# Mutating a minibinder against an actinomycete GrpB family protein

The target was a GrpB family protein from Actinomycetes, possibly a single domain of it, and the binder was a 63-residue miniprotein.

Target sequence: MNAARVQLGVWVPAPVEVVAADPAWPQWYAAARDRVFAALGERVLAIEHVGSTSVPGLWAKPMIDVDLTVADSADEDAWLPDLGAAGFVLRVREPDWEEHRCLRGLEPTTNLHVFSPGAREPQRHRMFRDWLRTHPEDRDRYAEVKREVAARGFTDAMRYNNEKAWFVYDLYEQVFAGDPEHEHDPHPRPLA

Starting binder: QSEEEYEDISFVIDNIIEYLTFSPSKITEFALSNGKWIPVDLEKIETIEDIEKVLKAVKEMLK

Co-folded model of the target and the binder:
């Protein structure tokens, strides 16, 4: 049930739960991938499973993250109507972050990230995924952090658990140490 | 409208929490379930009051 915090003065829903890894998640990805291919055909330049559900054994929110590369993500007219007809709804634009777009799909719940060729974020997504796939200790600690944040209720999550936030910061610095163009700044942001 | 409000508030909150704890982001607006776009600059969220303003704005735009 939702956990409205009195201090906020606004009703808020409970966060989506982090659950044990589901062996069906690769099939959820395949279904989303097939739907994208059916909608776009040859306009799909690359597509891959990323995010927590792409890492075997990793506790995660049951949401598939998919990176899609099209010729020009900023040219929404070239791809958005057909993805819309396939049931993906545009929810996010980041013009100042590699012209990233994010669409939400359902059945399965999908975050479809749209980029242009040469974008760095899909490379960073692969590096993070591959690190967790090969470092089960970091995988399990990352899952613990996510579960504790999800369990804390809205206000506690907002204040940063400083120890847990620094763990994620250090993990990103380890993962991206091999990226010569690393510009990631994942500093924890305390709330007043 | 309460199911749509729940989904939109949940989506916005999840992005705020991910930004504050895990991921940098340049998001400055979200699309709500009714097709309207709401400006939310995650880099400017510094206090609980900032978050309350965002959530109230989401609810107002869903009316």

The site included a target strand running from L90 to E94, a helical region around F154, M158 and V168, and loops bearing W11, P13 and R189. All structures and outcomes here were computed, and none was checked by experiment. Each variant was built on and compared with the working design, the best sequence up to that point.

## 1. W37N

W37N on the binder lowered predicted affinity relative to the starting design and was dropped. The tryptophan, on the binder's second strand, had lain against target L90, R91, V92 and R93. With asparagine, no reliable pose emerged. A small polar amide probably could not replace the broad ring covering this strand.

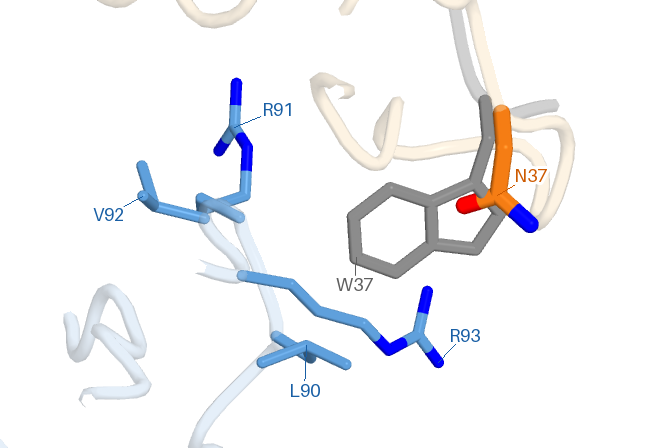
W37N beside target L90, R91, V92 and R93, with the old side chain gray, the new one orange and target residues blue. In every panel, a dashed line is a polar contact in that particular model; a bond that most other predictions lack is treated as absent in the text.

## 2. F22H

With F22H, the binder likely ranked below the working design, and the mutation was discarded. F22, at the end of the first helix, had nestled against target Y142, V145, K146 and V168, its backbone hydrogen-bonded to Y172. The variant could not be placed with confidence, suggesting that histidine was too small or polar for this largely hydrophobic patch.

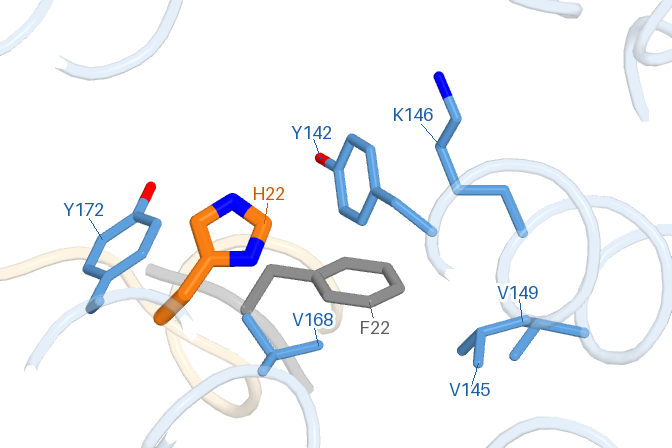
F22H with target Y142, V145, K146, V168 and Y172.

## 3. E3V + T21I

With E3V + T21I, the binder was expected to bind far more tightly, and this became the working design. In the first helix, position 3 made no lasting contact either way. T21 had only grazed target V168, whereas I21 packed against N161, A165 and V168.

The pose shifted: binder Y19 left target R189 for V92 and E94, and binder F22 exchanged packing on target Y142 for Y172. Better nonpolar coverage by I21 was a plausible cause, although neither mutation was tested alone.

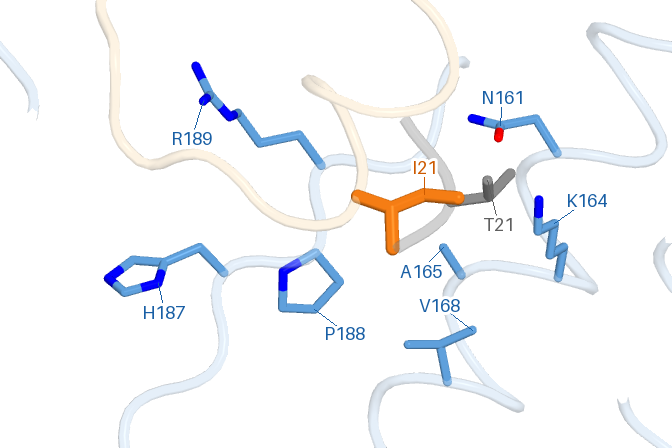
T21I near target N161, A165 and V168, with the old binder superposed on the new pose.

## 4. E4G + I45V

E4G + I45V left predicted affinity about level with the working design and was not kept. Helix position 4 had no stable target contact, and loop position 45 only brushed target L191 with either side chain. Binder L55 gained packing on target W11, while binder D8 lost its salt bridge to target R91, changes that may have offset each other.

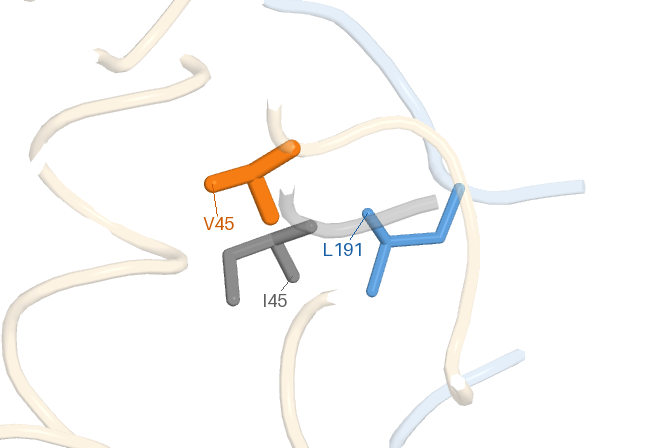
I45V next to target L191.

## 5. T28V

With T28V, the binder likely ranked above the working design, and the mutation was carried forward. On the first strand, T28 had both packed against and hydrogen-bonded to target E94. Valine, similar in shape and well suited to strands, kept only the packing, while binder S10 gained contact with target P13. The hydroxyl was apparently dispensable, though the contacts did not fully explain the gain.

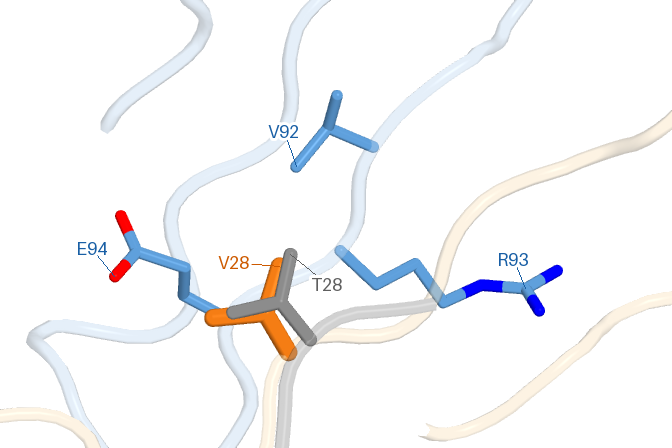
T28V alongside target V92, R93 and E94.

## 6. S23N + S25I

With S23N + S25I, the binder was expected to bind far less tightly, so the pair was dropped. Both serines, in the loop after the first helix, had hydrogen-bonded to target E94, and S25 also to D96. Neither replacement held a steady contact, and binder K26 lost its backbone bond to target D96. Small hydroxyl side chains seemed to suit this acidic edge.

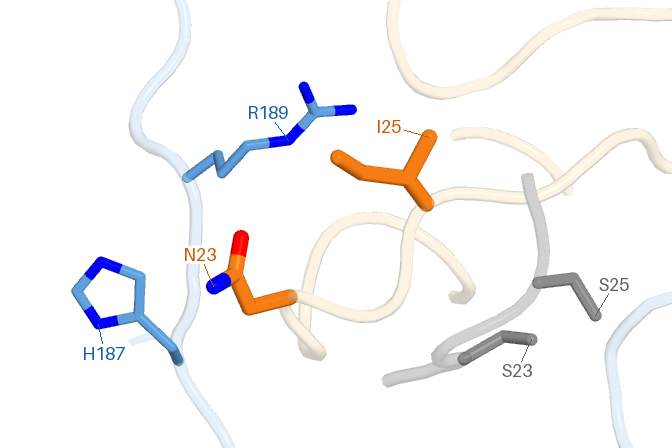
S23N + S25I near target H187 and R189, with the old binder superposed on the new pose.

## 7. Y19W + L20N

Y19W + L20N reduced predicted affinity and was set aside. In the first helix, W19 preserved the tyrosine's packing on target V92 and E94, reached H100 and hydrogen-bonded to E94. Binder position 20 traded leucine's packing on target L191 for a hydrogen bond to the R189 backbone. The new bonds may not have repaid the burial of polar groups and the lost hydrophobic contact.

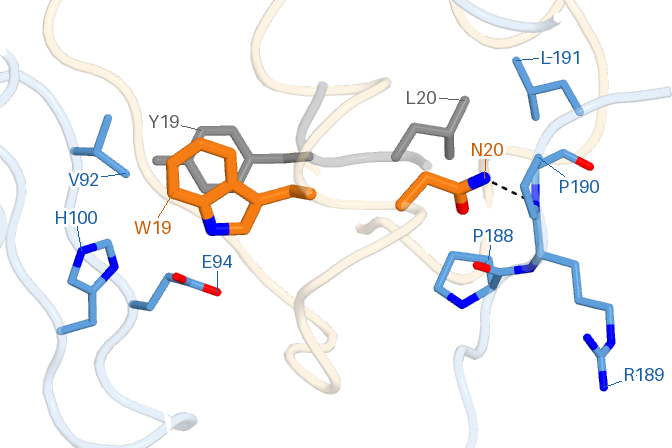
Y19W + L20N among target V92, E94, H100, R189 and L191.

## 8. P24W + S25T

With P24W + S25T, the binder likely ranked far below the working design, which stayed in place. In the binder's loop, P24 had rested on target W97 and H184, and S25 had bonded to E94 and D96. The variant yielded no trustworthy pose. Losing proline's rigidity, adding bulk at either position, or both could have upset the turn.

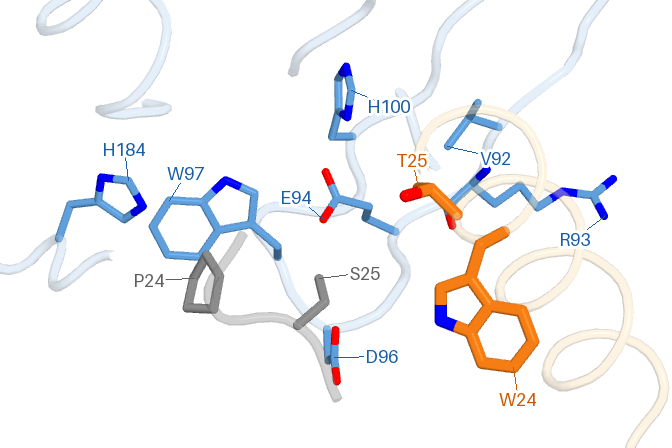
P24W + S25T near target E94, D96, W97 and H184, with the variant superposed on the earlier pose.

## 9. E43A + E46D

With E43A + E46D, the binder was expected to bind about as tightly, and the pair was not adopted. Both positions lay in the loop before the second helix. E43 had lacked a stable contact, and alanine only skimmed target R189. Binder E46 had brushed target L191 and A192, whereas aspartate formed a salt bridge with R189. Such a peripheral charge pair may add little in competition with water.

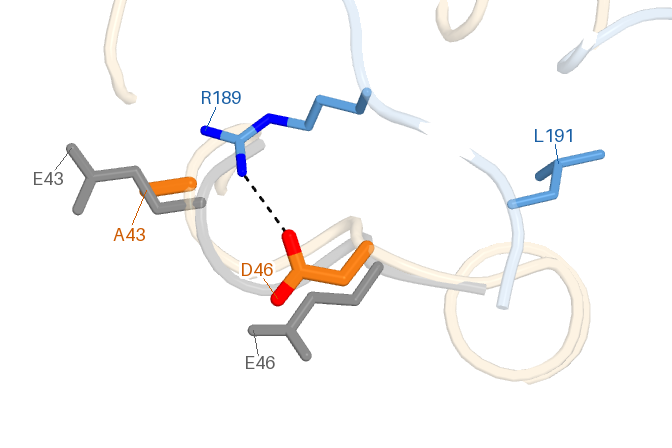
E43A + E46D beside target R189 and L191.

## 10. S10K + I17L

S10K + I17L raised predicted affinity and joined the working design. In the first helix, K10 kept the serine's packing on target P13 and added a hydrogen bond to the A14 backbone. Binder L17 gave up isoleucine's contacts with target F154 and M158, but stayed against N161 and bonded to it through its backbone.

Binder E18 and I21 both gained contact with target K164, while binder E29 lost its salt bridge to target R93. Lysine's reach and leucine's helix preference could each have helped.

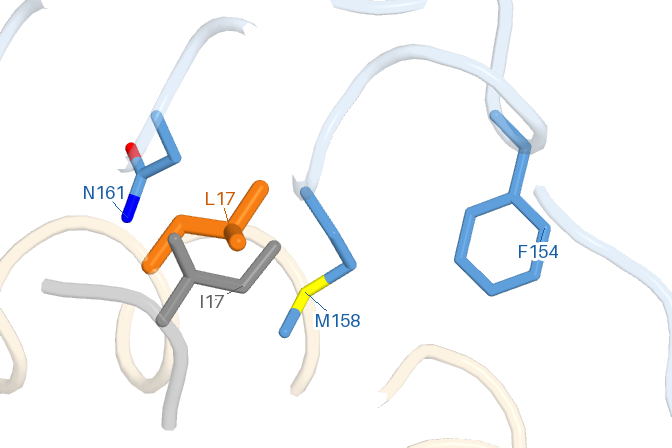
I17L with target F154, M158 and N161.

## 11. Q1M + I9Q

With Q1M + I9Q, the binder likely ranked above the working design, and both mutations were retained. The N-terminal residue went from no steady contact to a light touch on target W11. In the first helix, I9 had packed on target W11 and P13, but glutamine only grazed W11.

These local changes did not explain the gain, which may have arisen farther away. Binder I21 formed a backbone bond to target Y169, binder P24 met target P188, and binder E29 recovered its salt bridge to target R93, although binder E18 lost its own to target K164.

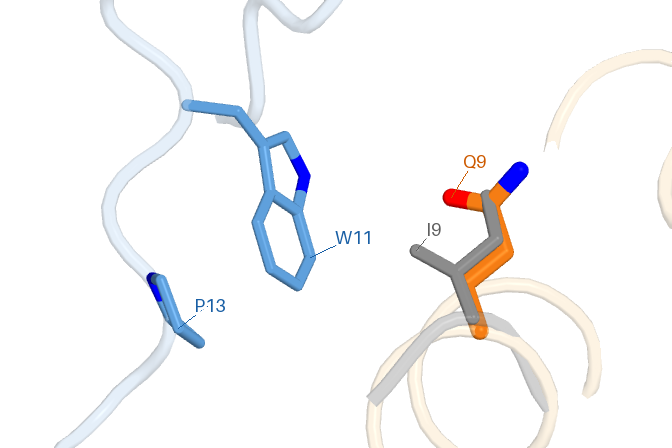
I9Q beside target W11 and P13.

## 12. F22I + L42I

With F22I + L42I, the binder was expected to bind much less tightly, and the variant was abandoned. F22 had packed on target V168 and Y172, whereas isoleucine scarcely reached V168. Loop position 42 likewise kept only a faint contact with target R189, and binder S23 and P24 lost their hold on target R189 and P188. Taken with F22H, this suggested that position 22 needed a large nonpolar ring, though L42I may have contributed.

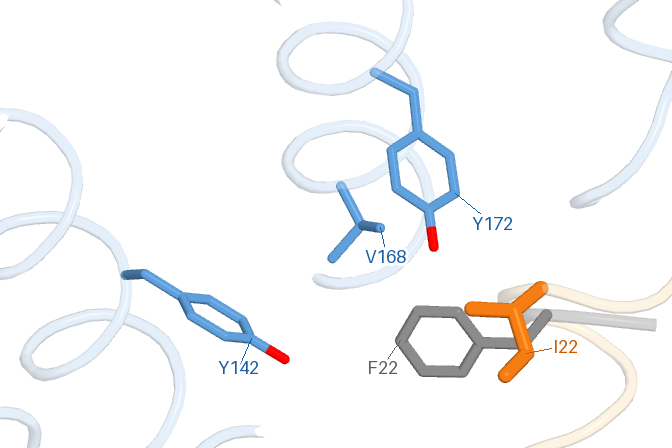
F22I with target Y142, V168 and Y172.

## 13. Y6F

Y6F roughly matched the working design in predicted affinity and was not carried forward. Phenylalanine preserved the first helix's packing on target W11 but lost the tyrosine's hydrogen bond to the A14 backbone. The hydroxyl therefore appeared to contribute little.

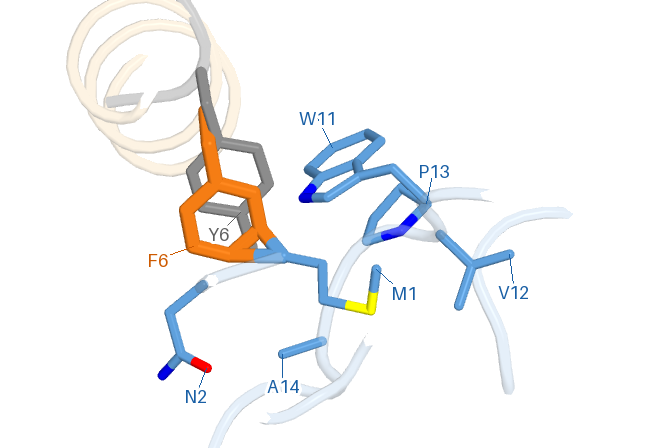
Y6F near target W11, P13 and A14.

## 14. K10F + I27R

With K10F + I27R, the binder likely ranked far below the working design, and the pair was rejected. F10 could not donate lysine's hydrogen bond to the target A14 backbone and hardly touched that residue. Strand position 27 only skimmed target P95 and D96, before and after. The pose moved, separating binder L20, I21 and P24 from target M158, Y169 and P188, respectively. That wider disruption may have mattered more than the single bond.

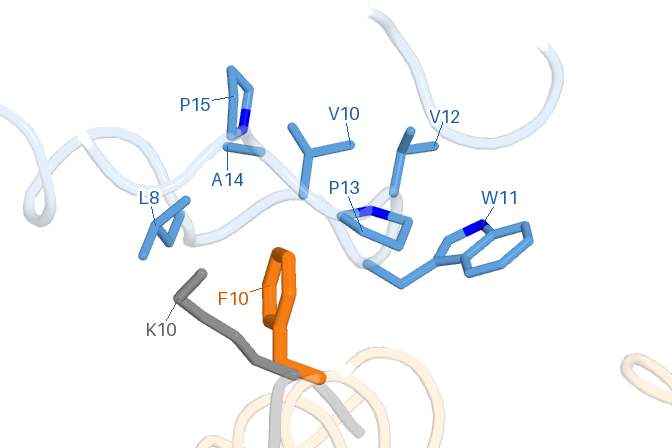
K10F against target W11, P13, A14 and P15.

## 15. E46K

With E46K, the binder was expected to bind about as tightly, and the working design was unchanged. Both side chains made only glancing contact with target M158, and binder Y6 picked up packing on target M1. Tolerance of a charge reversal fitted a mostly exposed loop position, as had the earlier aspartate.

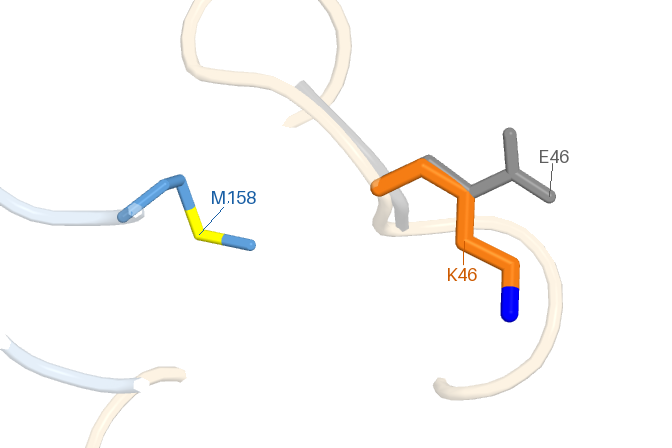
E46K next to target M158.

## 16. F30A + L42Y

F30A + L42Y sharply lowered predicted affinity and was discarded. On the first strand, F30 had covered target V92, whereas alanine only brushed R91. In the binder's loop, tyrosine lost leucine's packing on target R189 and found no stable partner. The pose shifted, and binder Y19 and L20 lost packing on target E94, H100 and M158. Either the missing ring or the bulkier loop residue could have unsettled the interface.

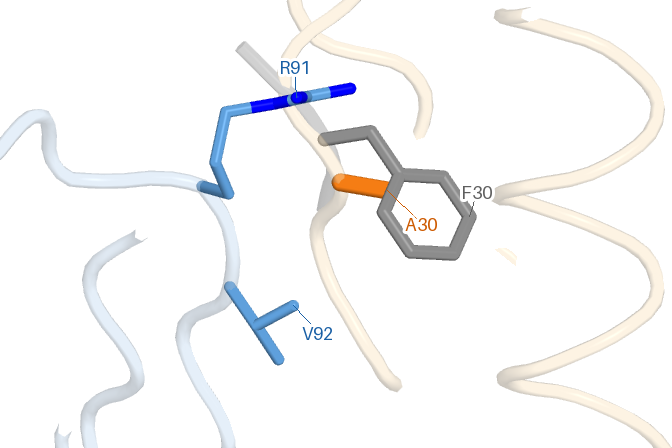
F30A beside target R91 and V92.

## 17. L42R + E52R

With L42R + E52R, the binder likely ranked far below the working design, so neither mutation was kept. R42 left target R189, perhaps through charge repulsion, and only grazed H187 and P188. In the second helix, position 52 traded packing on target V6 for a faint contact with T155. Binder S23 and S25 also lost their backbone bonds to target R189. Every replacement of L42 had weakened its R189 contact, hinting that leucine's shape mattered, but each came with another mutation.

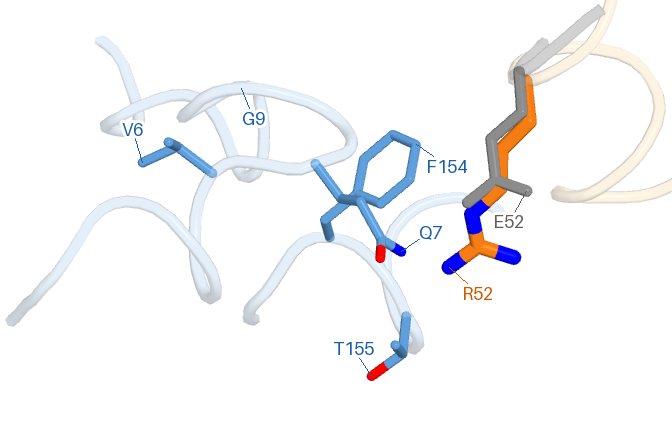
E52R near target V6, F154 and T155.

## 18. D14V + I45K

With D14V + I45K, the binder was expected to bind far less tightly, and the pair was dropped. D14, in the first helix, had only brushed target V16, while loop residue I45 now packed on target M158. No dependable pose was found. Placing a charge against methionine could have been costly, as could valine's weak helix preference.

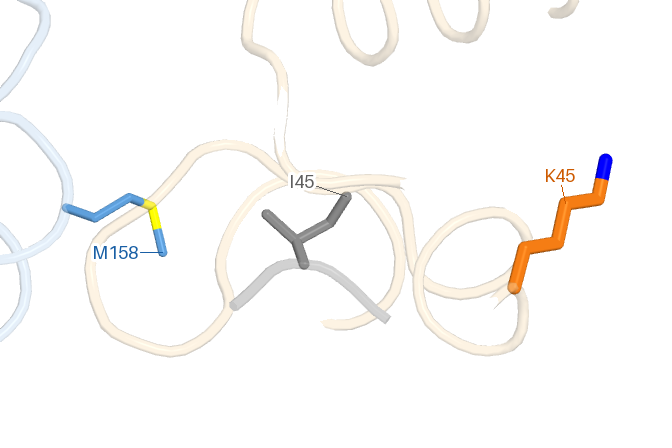
I45K beside target M158, with the variant superposed on the earlier pose.

## The final design

The best design came from variant 11 and carried Q1M + E3V + I9Q + S10K + I17L + T21I + T28V. It ranked far above the start in predicted binding, and its interface was modelled with confidence.

Final binder: MSVEEYEDQKFVIDNILEYLIFSPSKIVEFALSNGKWIPVDLEKIETIEDIEKVLKAVKEMLK

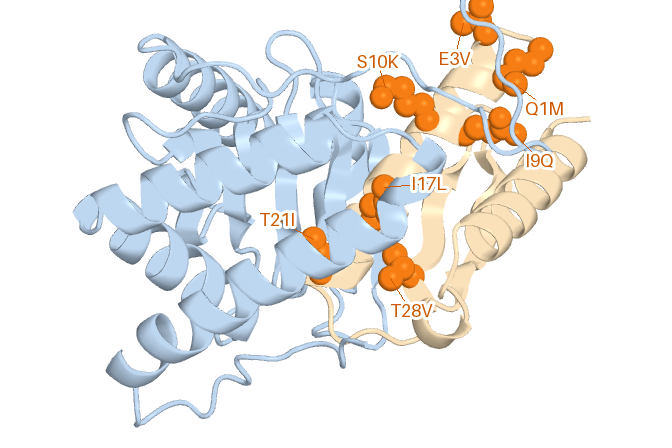
The final complex, with the target pale blue, the binder pale orange and side chains that differ from the start as orange spheres.

## What the target wanted

The predictions favored aromatic cover on the target strand from L90 to E94, supplied by binder W37, F30, F11 and Y19, alongside backbone pairing through binder E29 and A31. Against the target helix from N161 to Y172, they favored phenylalanine at binder position 22 and a nonpolar isoleucine at 21. Single mutations supported W37, F22 and V28, while the other preferences rested on paired mutations or contacts alone.

The favored binder loop kept small serines at 23 and 25 for target E94, with P24 against target W97 and P188. Elsewhere, the predictions favored aliphatic side chains at binder positions 20, 45, 48 and 51 around target M158, L42 against target R189, and K10 reaching the target A14 backbone.

They disfavored shrinking the aromatic anchors, enlarging the serine-proline loop and putting charge at binder positions 42 or 45. The charge at binder position 46 and the hydroxyl of binder Y6 made little predicted difference.